The target was D-galactarate dehydratase from Roseobacteraceae.

Target sequence: MAEVAPDPELTAAPPPPPAAKTQEALDTTSAAQRAAAAAPAAPEETSKLLGTTVASLGSPTEPGFWLKTPLVKTETKGRVTNKANGKSSAVTLIPIDGPATGGSRMSLPAMRLIEASLTDLTEVEVTLEG

Starting minibinder: ENDLERALRKLGFNPKDENVERLKPVYMFAYLKSRREALKAAIRNARNFARQEPKRARKYYRLARELERRLAQ

Structure prediction before any mutation:
């Protein structure tokens, strides 16, 4: 049951200051949070592939690791994997309206962790975890 | 009002159209570096969206052309 709830550490980062003008200043995640998000799912966690989506940068001022995506209907824990390099980040999956092919919006810290260009589209695999 | 917003308004786009909404964060982030970089990023992404979404390609190509005109200014 607790494995289904969003992980508070994925969303606990403070908002960036209003004067933030660099990706470093906009990314308010700690090194510990980034290490935890990059770590592979625990061996006992189940993983379910939801599909592939094309992600672009969402609001750069919304902190934490998240993906706003039509691939889920409820807010839940998941993982995005950058298909180009295999890097992944744990994220909060946040539902948005629209067709499954309509693309997704990813947080700036998650895009940085998977080494996705902040100004380009990135194809990611989305898995449900827990 | 930035160049992306002016281009959208000139072309009669609904500001809440999800196809153009996903250009706004990219444009705004690139604008922190410069207006020129923001326009280049918006043009590139509009063309990419056009290739990926044939039903909306005309809208995205029109937007890309308007943004190109603004880049030349």
């Amino acid at each position: 049951m607790a494995e289904v709830a969003p992980d508070p550490e994925l969303t606990a980062a403070p908002p960036p200051p209003p004067a933030a003008k660099t990706q470093e200043a906009l990314d308010t995640t700690s090194a510990a949070q980034r290490a935890a998000a990059a770590a592979p799912a625990a061996p006992e966690e189940t993983s379910k592939l939801l599909g592939t989506t094309v992600a672009s940068l969402g609001s750069p001022t919304e902190p934490g690791f998240w993906l706003k995506t039509p691939l889920v209907k409820t807010e839940t824990k998941g993982r995005v994997t950058n298909k180009a390099n295999g890097k992944s980040s744990a994220v909060t999956l946040i539902p948005i309206d629209g067709p499954a092919t309509g693309g997704s919006r990813m947080s700036l810290p998650a895009m940085r962790l998977i080494e996705a260009s902040l100004t380009d589209l990135t194809e990611v695999e989305v898995t449900l975890e827990g | 009002e930035n160049d992306l917003e002016r281009a959208l308004r000139k072309l009669g786009f609904n500001p809440k159209d999800e196809n153009v909404e996903r250009l706004k964060p990219v444009y705004m982030f690139a604008y922190l570096k410069s207006r020129r970089e923001a326009l280049k990023a918006a043009i590139r992404n509009a063309r990419n969206f056009a290739r990926q979404e044939p039903k909306r390609a005309r809208k995205y190509y029109r937007l890309a052309r308007e943004l190109e005109r603004r880049l030349a200014q």

Nothing was measured in a lab: every structure and every effect on binding here was predicted by a model.

The first mutation was F29L, and its predicted consequence for complex formation was a loss. In helix 2 of the binder, F29 had rested against target Q23, L26, L57, L108, L118 and T119. Leucine reached only L57 and L118, probably because it was too small to cover this leucine-rich patch. The starting design was kept.

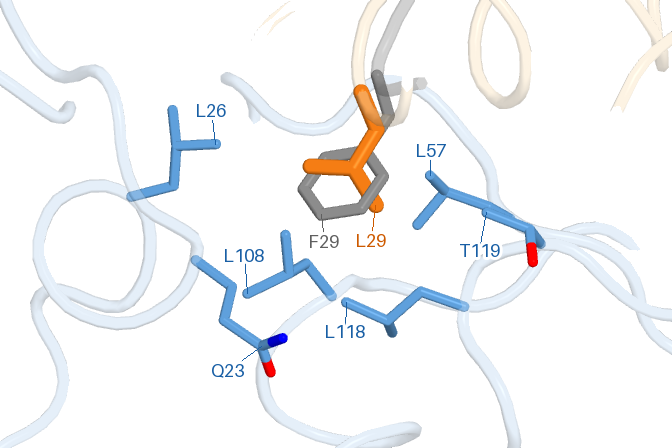
F29L among target Q23, L26, L57, L108, L118 and T119, with the old side chain gray, the new one orange and the target residues blue. In every panel, a dashed line is a polar contact in that particular model; the text follows the consensus of the predictions, so the two can differ.

With L32D, F49Y and E53I, predicted binding weakened sharply. The pose shifted, binder position 32 (helix 2) lost target K21, and position 49 (helix 3) lost target L121, although binder P25 picked up target P60. Loop position 53 had no lasting contact either way. Making two hydrophobic contact residues more polar may have hurt, but their effects could not be separated.

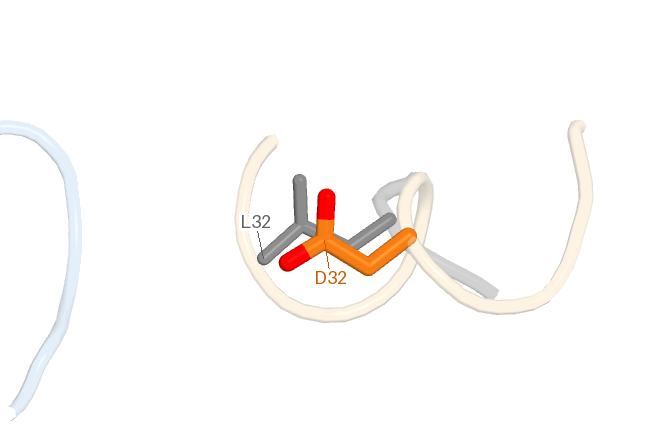
L32D, with the old binder laid onto the new pose.

Modelled binding after R22Y, V26H and N48I deteriorated badly. On helix 2, R22 had lain against target R105 and V26 against target T119, while N48 on helix 3 had grazed target L121. The variant could not be placed reliably on the target, leaving no new contacts to interpret.

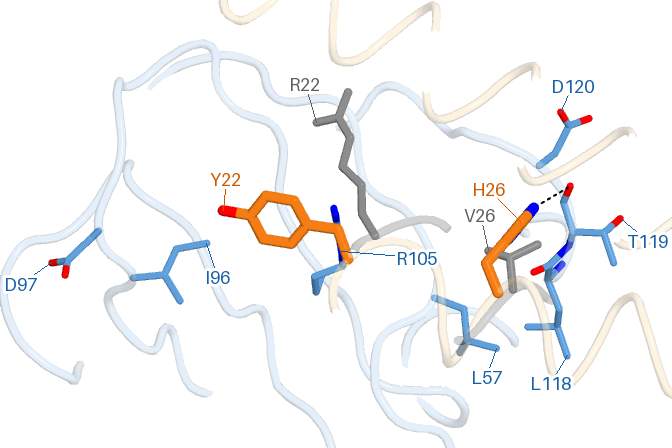
R22Y and V26H, with target residues including L57, R105, T119 and D120.

R22K alone brought a large predicted loss. Lysine kept the positive charge and the contact with target R105, and even hydrogen bonded to the backbone of target G102, while binder P25 gained target S59. These contacts did not explain the drop, though it suggested that arginine offered something beyond charge.

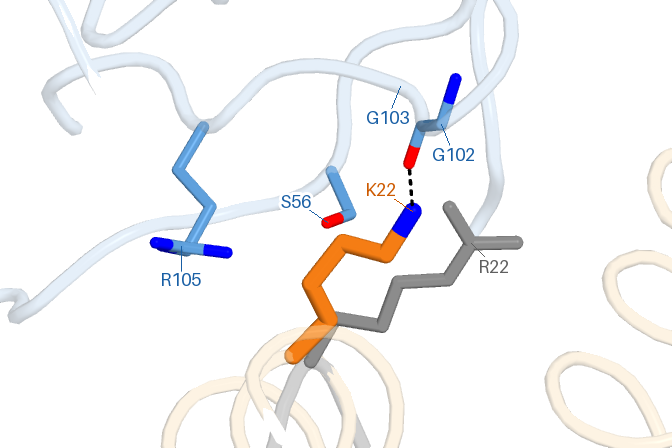
R22K beside target S56, G102, G103 and R105.

With R22E and F29I, computed binding became much weaker, and no dependable pose emerged. Glutamate might seem a natural partner for target R105, since binder R22 had put two positive charges close together. However, the variant also removed the F29 ring from the target's leucine patch, so the charge reversal could not be judged alone.

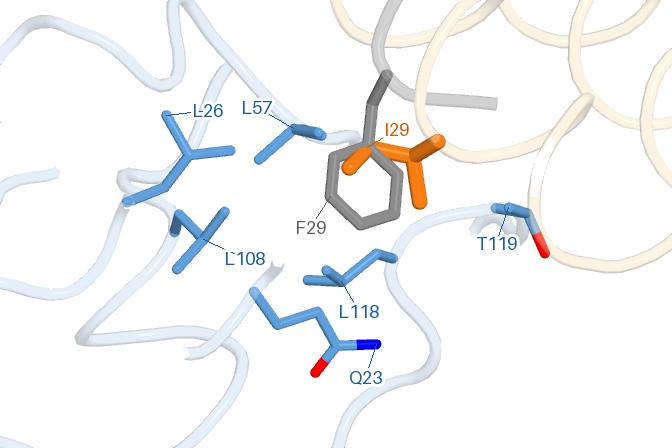
F29I among target Q23, L26, L57, L108, L118 and T119.

Predicted binding after N48I and F49M also fell steeply. Both helix 3 residues had faced target L121, N48 only marginally and F49 in steady contact. Both replacements were hydrophobic, yet the model found no convincing placement, and neither could be singled out as the cause.

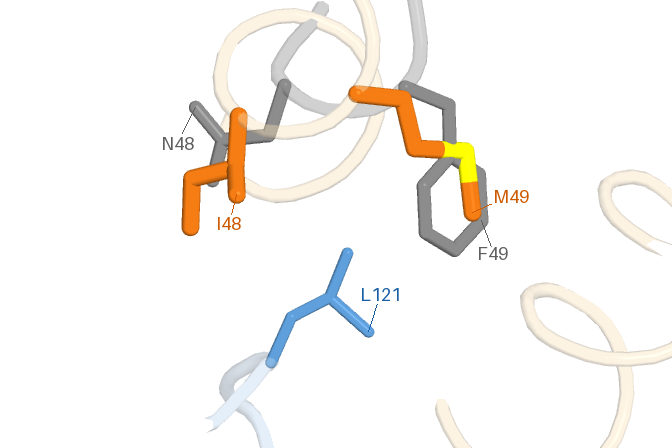
N48I and F49M next to target L121.

For E18D, F29Y and R44P, the computed consequence was a loss, leaving the starting sequence as the best design so far. In helix 2, E18's backbone hydrogen bond with target R105 gave way to a faint contact, and Y29 kept most of phenylalanine's partners but missed target L108. In helix 3, P44 gave up arginine's hydrogen bonds to target T119 and its salt bridge with target D120. Proline may also have strained the helix.

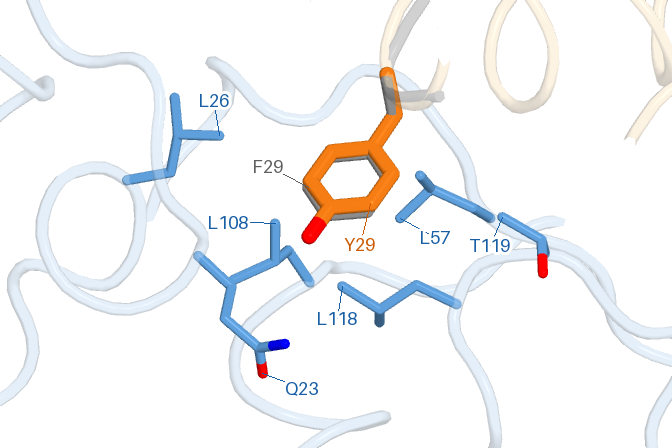
F29Y with target Q23, L26, L57, L108, L118 and T119.

With N48Q and K59R, predicted binding improved. Glutamine, one methylene longer than asparagine, settled against target L121, which N48 had only brushed. Binder position 59, in helix 4, made no stable target contact before or after. The extra reach at 48 was therefore the likelier explanation, though it was not tested alone. Both mutations were carried forward.

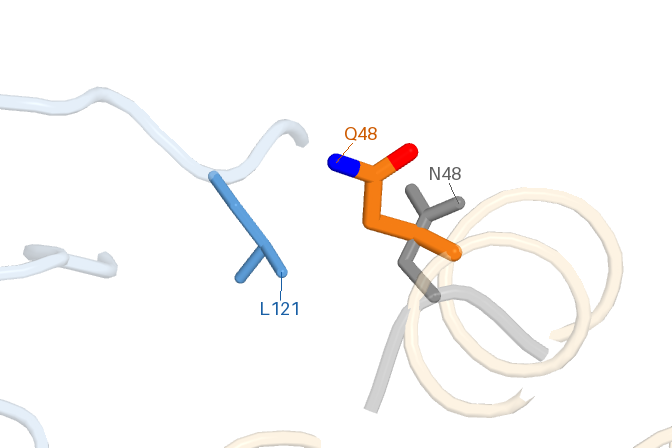
N48Q beside target L121.

Modelled binding after E21H and R44Y dropped far below that of the new best design. Position 21 in helix 2 only skimmed target R105 with either residue. Y44 still touched and hydrogen bonded to target D120, but lacked arginine's salt bridge and its hydrogen bond to target T119. A neutral ring was probably a poor substitute for a cation beside that aspartate.

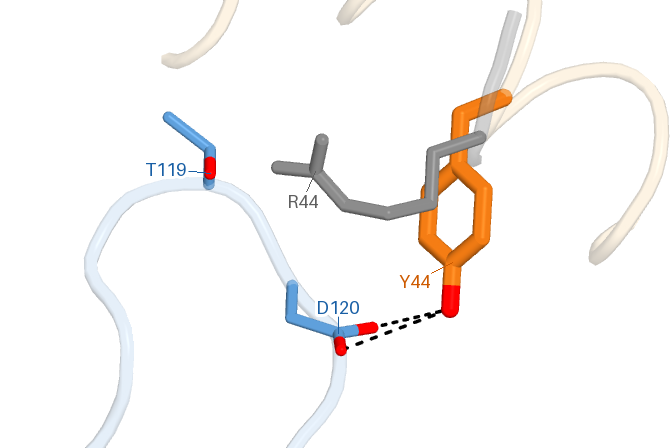
R44Y with target T119 and D120.

V26M, R36E and Q52N together produced a predicted gain. Binder V26 had contacted target T119, and the longer, flexible methionine extended to target S56 and D120 as well. In helix 3, position 36 stayed off the interface and N52 only grazed target L121. Binder F29 lost target T119 and Q48 lost target L121, so the contacts were mixed, with methionine's reach a plausible but unproven cause. All three mutations were kept.

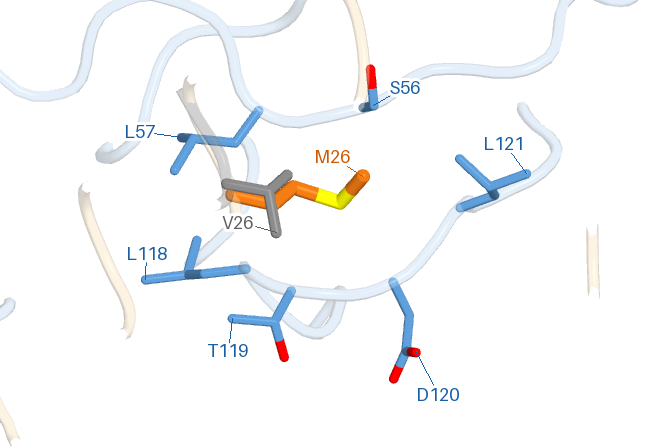
V26M near target S56, L57, L118, T119, D120 and L121.

With P25W, computed binding improved again. Proline in helix 2 had touched target L57 and G58, whereas tryptophan spread across target K21, L26 and P60. The pose shifted: binder E18 formed a salt bridge with target R105, and R22 gained target G58 and a hydrogen bond to the backbone of target L57. In exchange, E18 lost a hydrogen bond to target G103, and M26 lost target S56 and T119. The large ring likely buried more nonpolar surface, and removing proline may have steadied the helix. This became the best design so far.

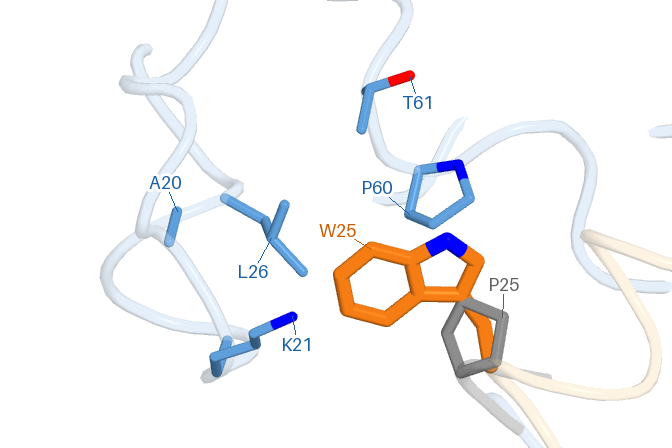
P25W with target A20, K21, L26, P60 and T61, the old binder laid onto the new pose.

Predicted binding after A30L deteriorated. Both residues at this helix 2 position touched target T119, so the added bulk found no new partner. Elsewhere, binder M28 gained target K21 and Q48 hydrogen bonded to the backbone of target G102, while N52 stopped packing against target G103. The site may suit a small residue, but the contacts gave no clear reason.

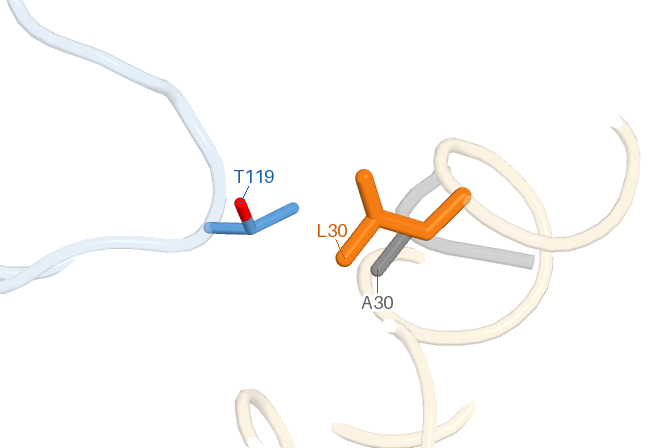
A30L next to target T119.

R22K, now tried in the W25 background, again meant a large predicted loss. Arginine had hydrogen bonded to target S56 and the L57 backbone while lying against G58 and R105. Lysine made only a hydrogen bond to the backbone of target G102. The pose moved, and binder W25 lost target L26, Q48 lost target V54, and N52 lost its hydrogen bond to target G103. Arginine's flat guanidinium group, with its several donors, apparently held an arrangement that a single amine could not.

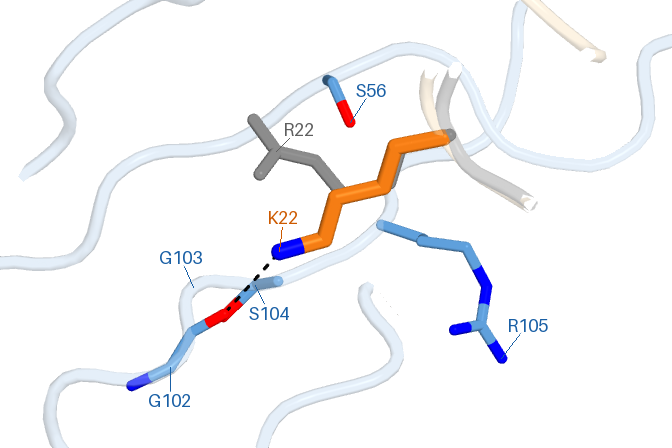
R22K with target S56, G102, G103, S104 and R105, the old binder superimposed on the new pose.

With M26Y, modelled binding weakened greatly. Tyrosine kept methionine's contact with target L57 and added a hydrogen bond to its backbone. Binder M28 gained target K21, but F29 lost target L108. The rigid ring may have disturbed the neighbouring packing, although these modest changes hardly accounted for so large a drop.

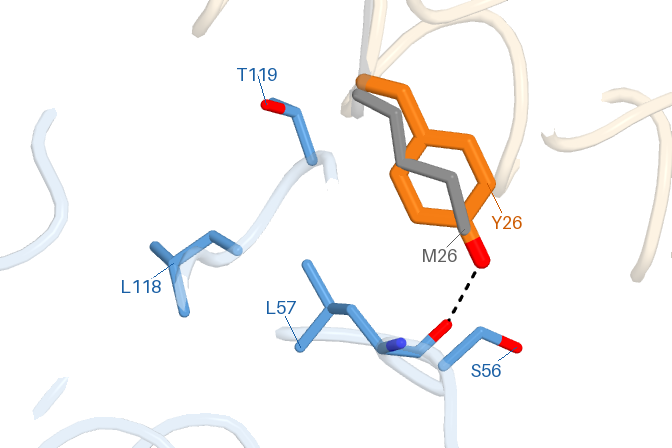
M26Y beside target S56, L57, L118 and T119.

Predicted binding after W25F, M26V and N52Q remained comparable. F25 held target L26 and P60 but not K21, which binder M28 now touched. V26 contacted target L57 and T119, and Q52 stayed against target G103 while its hydrogen bond moved to the S104 backbone. Smaller gains and losses elsewhere may have balanced out. The best design so far stayed unchanged.

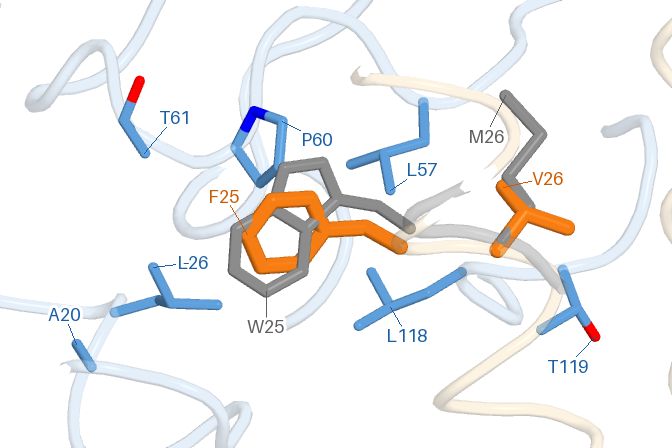
W25F and M26V, with target residues including L26, L57, P60 and T119.

For M26R, the computed consequence was a large loss, with no trustworthy pose. Methionine had rested on target L57, so a reasonable inference was that a charged side chain did not suit this nonpolar spot.

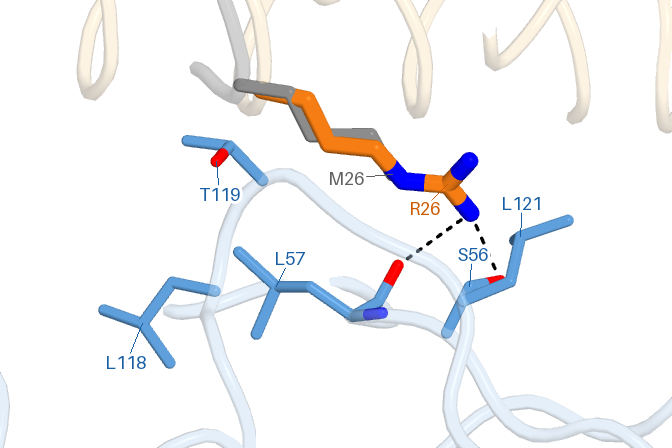
M26R near target S56, L57, L118, T119 and L121.

The best design overall carried P25W, V26M, R36E, N48Q, Q52N and K59R. It was predicted to bind far better than the start, and its interface was modelled with confidence.

Final sequence: ENDLERALRKLGFNPKDENVERLKWMYMFAYLKSREEALKAAIRNARQFARNEPKRARRYYRLARELERRLAQ

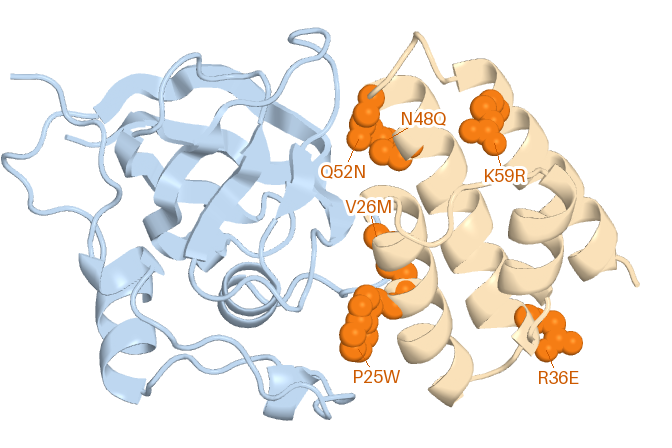
The final complex, with the target pale blue, the binder pale orange and the side chains that differ from the start as orange spheres.

On binder helix 2, the predictions favored a nonpolar face: phenylalanine at 29 against target L26, L57, L108 and L118, an aromatic ring at 25 against target L26 and P60, methionine or valine at 26 beside target L57, and alanine over leucine at 30. They strongly favored arginine at 22, hydrogen bonding to target S56 and L57 despite the nearby target R105, which paired with binder E18.

On helix 3, the favored design used polar residues: R44 for the salt bridge with target D120, R44 and N45 for the backbone of target T119, Q48 to reach target V54 and L121, and an amide at 52 near target G103. The predictions argued against lysine at 22, a smaller residue at 29, and tyrosine or arginine at 26. Replacing R44 or F49 also fared poorly, though only ever in combination with other mutations.